Mutating a minibinder against a Type VII secretion protein

The target is a Type VII secretion protein from Oscillospiraceae.

Target sequence: MANTTELFINPEAVRALANQFQALANRMNNTLMGISSEIASTESTYQAQSATDMREKFEEVKQKIEQFVEYLRKVATYLVQNVADPADVVDQIASQNVASISKPQ

Starting binder sequence: DAFREFVEEFRELFRLLVSLFRLASSDPDARELLRETLERFEPAVDLFEELEEVLKSSDSDAVSEVREIRREAKSALFDLEEVLDD

In silico complex, binder last:
Amino acid sequence: MANTTELFINPEAVRALANQFQALANRMNNTLMGISSEIASTESTYQAQSATDMREKFEEVKQKIEQFVEYLRKVATYLVQNVADPADVVDQIASQNVASISKPQ
Amino acid sequence: DAFREFVEEFRELFRLLVSLFRLASSDPDARELLRETLERFEPAVDLFEELEEVLKSSDSDAVSEVREIRREAKSALFDLEEVLDD
């Protein structure tokens, strides 16, 4: 009894973590857009080479961070599909074997 | 101010990454995916170093925030590698 509970991956914990990554990704994207807007406003007011360099470098950083965040969303999806969902399917199949009789019309 | 929000979001990101690594480190396929995650994250840390240099040349108030993100990221990389090493 105790041995089987120590090794289980909790599907609900995996899904909660995936949901937290999705929410965080959305907030980070919004914050990156806010930073881009602040930089663009500064550049339009002060036209120096350093302001142009700052915008160009930040767009490279933003692009890489967006790609990394998107990769994390894919990792979360992978864990749901390959860890959490298989555990739920096993439980669901065990439950449905008893209630497999459908109502014919 | 937006940079400060970004610092807080990176702290939350690092906390979630540590939780993910601990949760999935016992699964061999998940361990390989987590190792790929570390390989992708390290180049992103380098970009914050480049951004810090540009912010310094612009005399920006955001230099300290970007430096903080870089320090937190390096600390998180060290912690995450330890989780994978056993």
């Amino acid at each position: 009894m105790a041995n089987t509970t120590e090794l289980f991956i909790n599907p609900e914990a995996v899904r909660a973590l995936a949901n937290q990554f999705q929410a965080l990704a959305n907030r980070m994207n919004n914050t990156l857009m806010g930073i881009s807007s602040e930089i663009a406003s500064t550049e339009s007011t002060y036209q120096a080479q350093s302001a142009t360099d700052m915008r160009e470098k930040f767009e490279e950083v933003k692009q890489k961070i967006e790609q990394f965040v998107e990769y994390l969303r894919k990792v979360a999806t992978y864990l749901v599909q390959n860890v959490a969902d298989p555990a739920d399917v096993v439980d669901q199949i065990a439950s449905q074997n008893v209630a497999s009789i459908s109502k014919p019309q | 101010d937006a940079f400060r929000e970004f610092v807080e979001e990176f702290r939350e990101l690092f906390r979630l990454l540590v939780s993910l690594f601990r949760l999935a480190s016992s699964d061999p396929d998940a361990r390989e995916l987590l190792r790929e995650t570390l390989e992708r994250f390290e180049p992103a840390v380098d970009l914050f170093e480049e951004l810090e240099e540009v912010l310094k040349s612009s005399d920006s108030d955001a230099v300290s925030e970007v430096r903080e993100i870089r320090r937190e990221a390096k600390s998180a990389l060290f912690d995450l590698e330890e989780v994978l090493d056993d």

All the structures and outcomes here are model predictions, and none has been tested by experiment.

Q: Characterise the predicted binding outcome of the binder mutations Leu16Gln+Thr37Val+Leu47Met.

A: Predicted binding is severely impaired, and the starting design remains the baseline. In the binder's first helix, Leu16 lies against target Leu17, Gln20 and Phe21. In the second, Thr37 only grazes the target, while Leu47 meets target Val61 and Lys64. The variant cannot be placed reliably, so there are no new contacts to show which mutation is responsible.

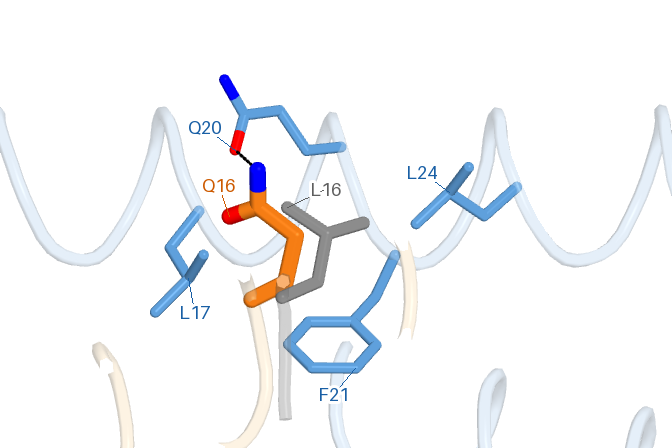
Leu16Gln near target Leu17, Gln20, Phe21 and Leu24, with the old side chain gray, the new one orange and the target's residues blue. Here and below, any dashes link polar atoms that lie close in one sampled model; the text follows the consensus of the predictions, so the two can differ.

Q: Is the Asp29Ala variant predicted to bind the target more strongly?

A: No, it appears comparable in the model, and the baseline stays. This position in the binder's second helix only brushes target Tyr78 with either side chain, so the acidic group probably contributes little.

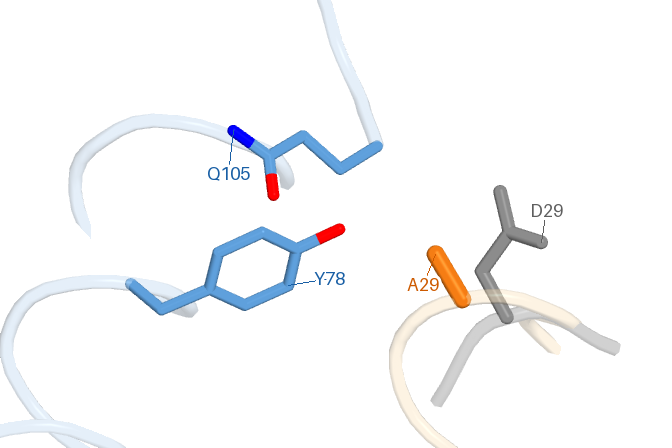
Asp29Ala with target Tyr78 and Gln105.

Q: Could you tell me whether Glu50Asp is predicted to lose or gain affinity relative to the baseline?

A: It gains predicted affinity and becomes the baseline. Binder Glu50, in the second helix, forms a salt bridge with target Lys57 but also sits close to the negatively charged target Glu60. Aspartate, one carbon shorter, keeps the bridge without that close approach. The gain plausibly comes from preserving the attraction while easing the repulsion.

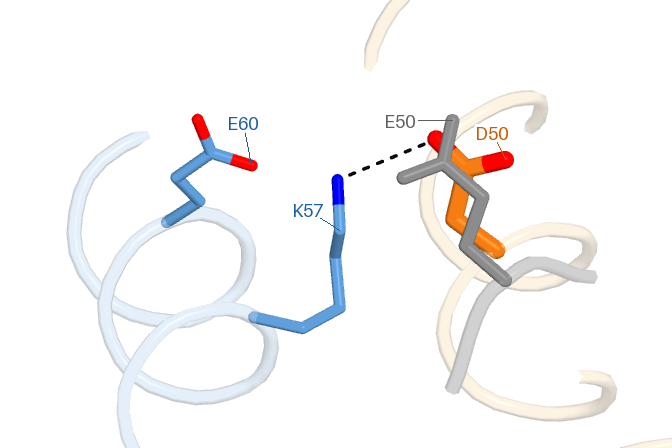
Glu50Asp with target Lys57 and Glu60.

Q: Does Glu36Ser leave predicted binding unchanged?

A: No, predicted binding goes down, and the mutation is dropped. Binder Glu36, in the second helix, lightly touches target Tyr71 and Lys103, whereas serine brushes only Tyr71. A weak attraction to the lysine may be lost, though such faint contacts explain little.

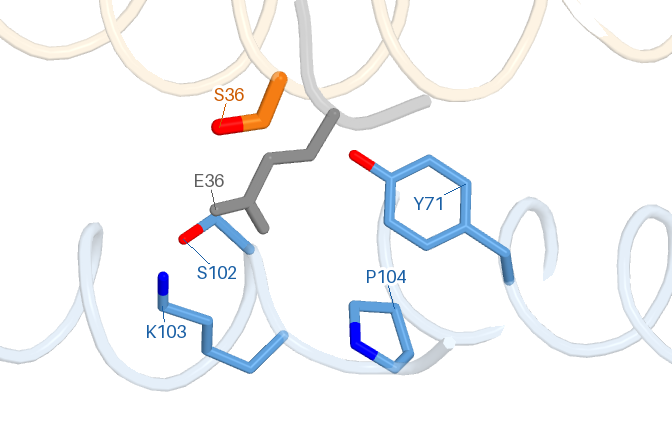
Glu36Ser with target Tyr71, Ser102, Lys103 and Pro104.

Q: What is the predicted binding outcome of Leu23Gln+Glu36Asp?

A: Predicted binding is impaired, so the baseline holds. Binder Leu23, late in the first helix, rests on target Ile9 and Val14, while glutamine meets target Leu17 instead. Binder Asp36 still grazes target Tyr71 but no longer reaches Lys103. A polar amide may suit its greasy neighbours poorly, but shortening residue 36 could also account for the decline.

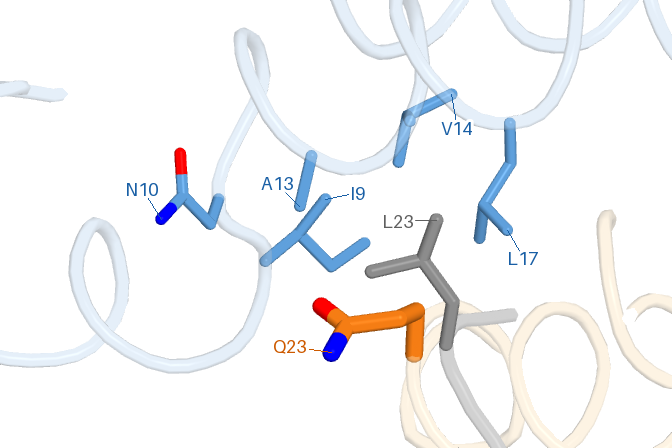
Leu23Gln with target Ile9, Asn10, Ala13, Val14 and Leu17.

Q: Is the Phe6Tyr variant expected to bind more strongly?

A: No, it is predicted to bind far more weakly and is discarded. Binder Phe6, early in the first helix, nestles against target Thr31, Leu32 and Ile35. Tyrosine keeps these contacts and adds target Met28. Its only chemical difference is a hydroxyl, which probably crowds this largely nonpolar site or is buried without a hydrogen-bond partner.

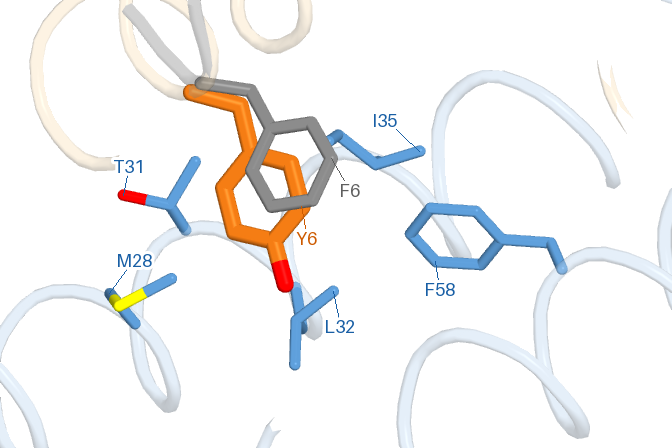
Phe6Tyr with target Met28, Thr31, Leu32, Ile35 and Phe58.

Q: Would you tell me whether Leu16Arg loses or gains predicted affinity against the baseline?

A: The model shows neither gain nor loss, and the baseline is unchanged. Like leucine, binder Arg16 lies against target Gln20 and Phe21, and it adds a hydrogen bond to Gln20. Its long hydrocarbon stem may stand in for leucine. Elsewhere, binder Asp50 loses its salt bridge to target Lys57, perhaps offsetting any benefit.

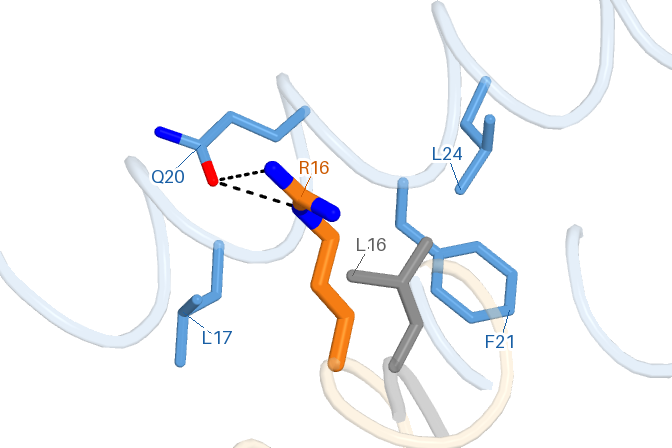
Leu16Arg with target Leu17, Gln20, Phe21 and Leu24.

Q: Does Glu5Ala+Phe41Leu+Ser58Asp leave modelled binding unchanged?

A: No, modelled binding goes down, and none of the three is kept. In the binder's first helix, alanine retains only a trace of Glu5's contact with target Thr31. In the second, Leu41 still meets target Phe68 but gives up the pairing of two aromatic rings. Binder loop residue 58 hardly reaches the target either way. Thinner packing is a possible cause, though no single mutation can be blamed.

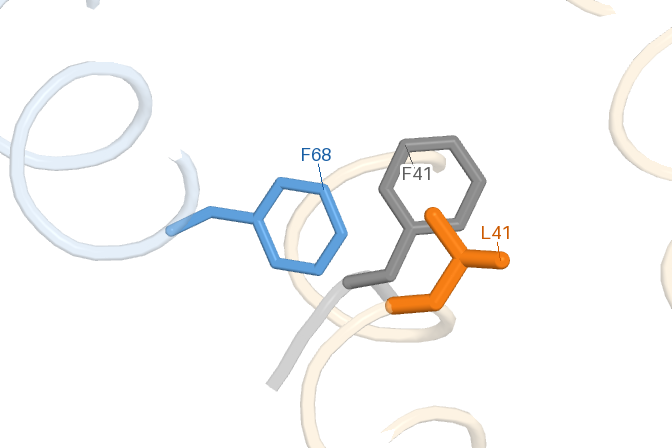
Phe41Leu with target Phe68.

Q: Characterise the predicted binding outcome of Leu23Val+Ala44Val+Leu55Ile.

A: Predicted binding improves, and all three enter the baseline. In the binder's second helix, Ala44 has no stable contact, while the larger valine reaches target Phe68. Binder Ile55 gives up leucine's contact with target Met54. Binder Val23 trades target Ile9 and Val14 for Leu17, as glutamine did, but stays nonpolar. Filling space beside Phe68 is an appealing explanation, although this round does not isolate it.

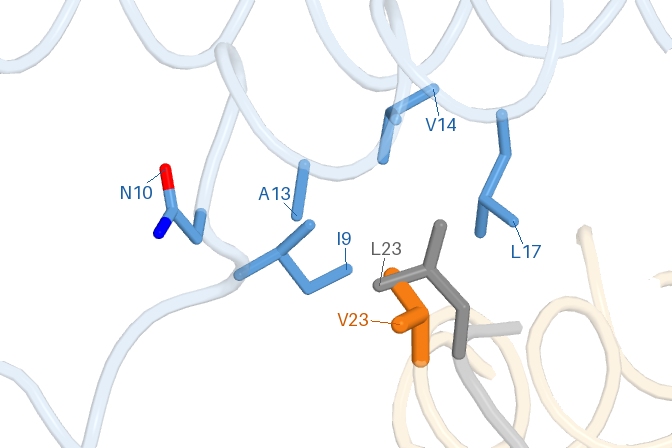
Leu23Val with target Ile9, Asn10, Ala13, Val14 and Leu17.

Q: Is the Ser26Val+Asp29Ala variant predicted to bind more strongly?

A: No, it appears to bind far more weakly in the model, and the baseline stands. In the binder loop after the first helix, Val26 presses against target Ile9, which serine only skims. Binder Ala29 loses a faint contact with target Tyr78. Asp29Ala alone was neutral on the starting design, so suspicion falls on valine. The contacts do not explain the loss, but a branched side chain might strain the loop.

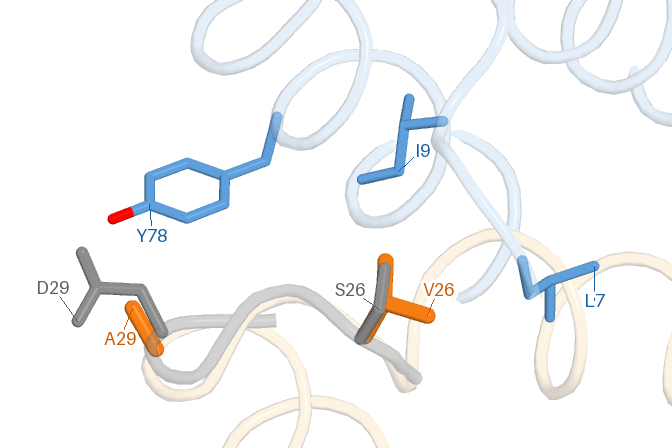
Ser26Val+Asp29Ala with target Leu7, Ile9 and Tyr78.

Q: Please tell me whether Glu12Asn+Ser19Gly+Ala24Lys loses or gains predicted affinity.

A: It loses a great deal of predicted affinity and is set aside. All three positions lie in the binder's first helix. Glu12 contacts target Leu24 and forms a salt bridge with target Arg27, Ser19 touches target Leu17, and Ala24 touches target Leu79. No dependable complex emerges for the variant. Asparagine removes the bridge's negative charge, glycine tends to loosen helices, and lysine brings bulk and charge to a nonpolar contact, so any of them could contribute.

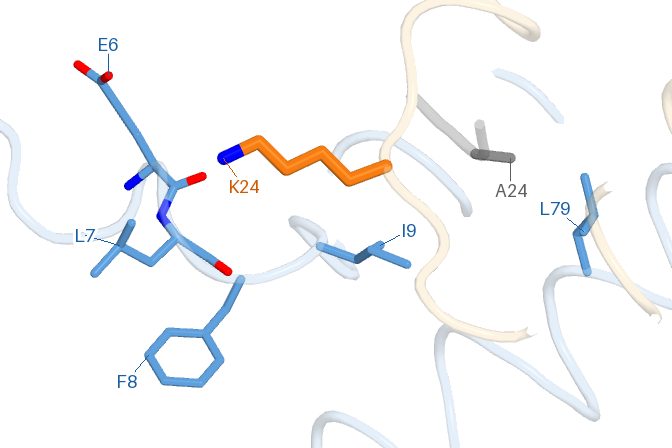
Ala24Lys, with the variant laid onto the earlier design's pose, beside target Glu6, Leu7, Phe8, Ile9 and Leu79.

Q: Does Glu5Asp+Leu13Glu+Leu16Val leave predicted binding unchanged?

A: No, predicted binding falls, and the baseline is retained. The binder shifts on the target, with both Leu13 and Leu16 of its first helix giving up target Phe21. Glu13 instead meets target Leu24, Arg27 and Met28 and hydrogen-bonds to Thr31, while Val16 meets target Leu24. Binder Asp5 loses a slight contact with target Thr31. A charge at a hydrophobic position may drive the move, but the mutations are not tested separately.

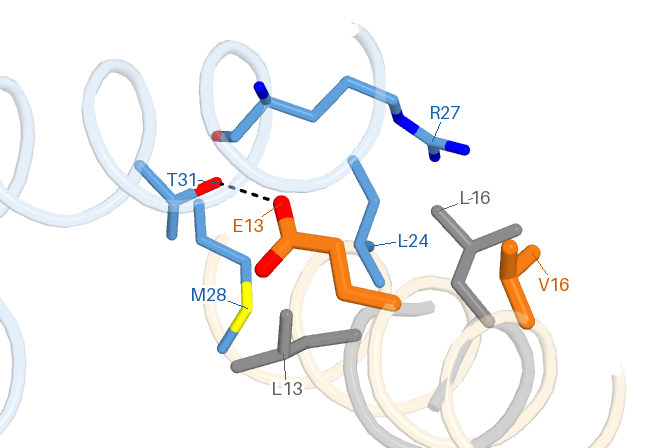
Leu13Glu+Leu16Val, with the old binder laid onto the new pose, beside target Leu24, Arg27, Met28 and Thr31.

Q: What binding outcome is predicted for Glu9Ser+Leu47Trp?

A: Predicted binding is impaired, and neither is carried forward. Binder Glu9, in the first helix, stretches across target Leu24, Arg27 and Met28 and hydrogen-bonds to Thr31. Serine loses that bond and makes only glancing contacts. Binder Trp47 keeps leucine's contact with target Lys64 and adds Ile65. Losing glutamate's reach may be the cost, though tryptophan's bulk could also hurt.

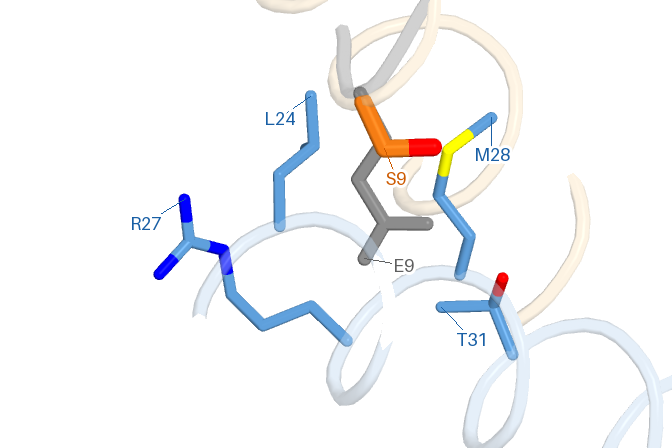
Glu9Ser with target Leu24, Arg27, Met28 and Thr31.

Q: Is the Leu20Tyr variant predicted to bind more strongly?

A: No, it is expected to bind far more weakly and is not adopted. Binder Leu20, in the first helix, tucks against target Leu17 and Phe21. With tyrosine, the model finds no convincing arrangement of the complex. The rigid ring and polar tip probably do not fit this hydrophobic space.

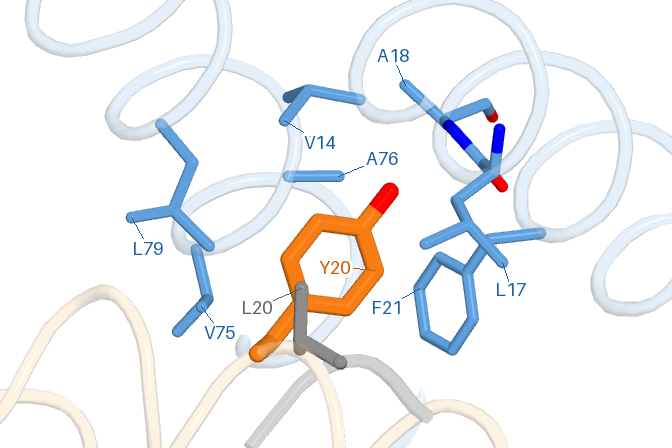
Leu20Tyr with target Val14, Leu17, Ala18, Phe21, Val75, Ala76 and Leu79.

Q: I'd be grateful to know whether Leu16Tyr+Asp29Ala loses or gains predicted affinity relative to the baseline.

A: It gains predicted affinity, and both mutations join the baseline. Binder Leu16 contacts target Gln20 and Phe21, whereas tyrosine lies against target Leu17 and Phe21. Binder residue 29 still only brushes target Tyr78. Elsewhere, binder Thr37 gains a backbone hydrogen bond with target Tyr71. Given the earlier neutral result for Asp29Ala, tyrosine is the likelier source of the gain, perhaps because its broad ring covers this patch well.

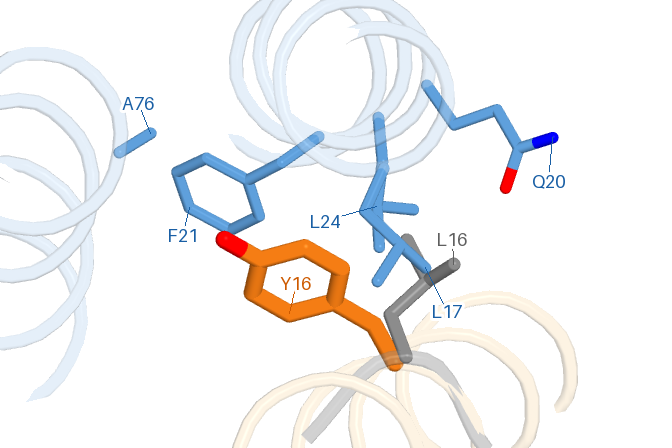
Leu16Tyr with target Leu17, Gln20, Phe21, Leu24 and Ala76.

Q: Does Arg40Gln leave computed binding unchanged?

A: No, computed binding drops sharply, and arginine stays. Binder Arg40, in the second helix, lies against target Phe68 and Tyr71. Glutamine touches both too, but the binder shifts, and its Thr37 loses the backbone hydrogen bond with target Tyr71. Arginine's length and flat, charged end may suit these aromatic rings in a way the shorter, neutral amide cannot.

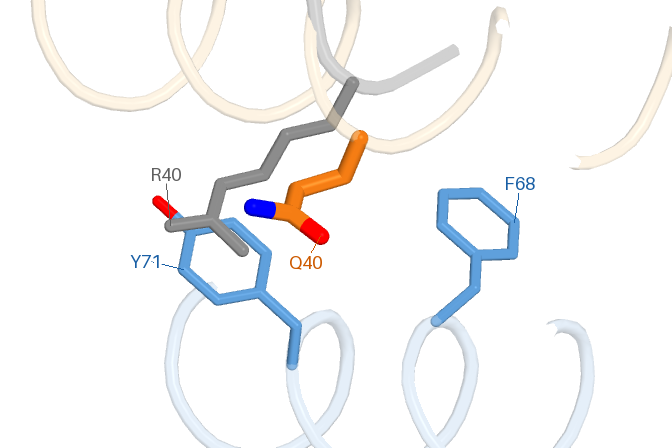
Arg40Gln with target Phe68 and Tyr71.

The best design overall carries Leu16Tyr+Leu23Val+Asp29Ala+Ala44Val+Glu50Asp+Leu55Ile. It is predicted to bind far better than the starting design, and its interface is modelled with confidence.

Final binder sequence: DAFREFVEEFRELFRYLVSLFRVASSDPAARELLRETLERFEPVVDLFEDLEEVIKSSDSDAVSEVREIRREAKSALFDLEEVLDD

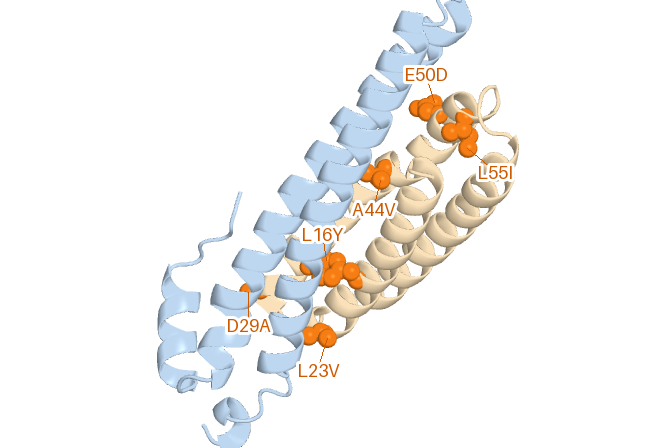
The whole final complex, with the target pale blue, the binder pale orange and the side chains that differ from the start as orange spheres.

Q: What does this target want from a binder?

A: The predictions favor two helices presenting well-fitted hydrophobic side chains. On the binder's first helix, that means phenylalanine at 6 against target Met28, Leu32 and Ile35, leucine at 13 and tyrosine at 16 against target Phe21, and leucine at 20 against target Leu79. On the second, Arg40 lies on target Phe68 and Tyr71, with binder Phe41 and Val44 also meeting Phe68. The support for positions 13, 16, 41 and 44 comes largely from combined mutations and is less certain.

Around this core, the predictions favor acidic side chains of suitable length: binder Glu9 reaching target Thr31, Glu12 pairing with target Arg27, and Asp50 pairing with target Lys57 while staying clear of Glu60. Of these, only position 50 is tested alone. Glutamate also fares better than serine at binder position 36, while position 29 accepts aspartate or alanine.

The clearest things to avoid in the binder are tyrosine at 6 or 20, glutamine at 40 and, probably, valine at loop position 26. An added contact does not by itself improve predicted binding, and the same leucine-to-tyrosine swap that appears to help at 16 is heavily penalised one helical turn away.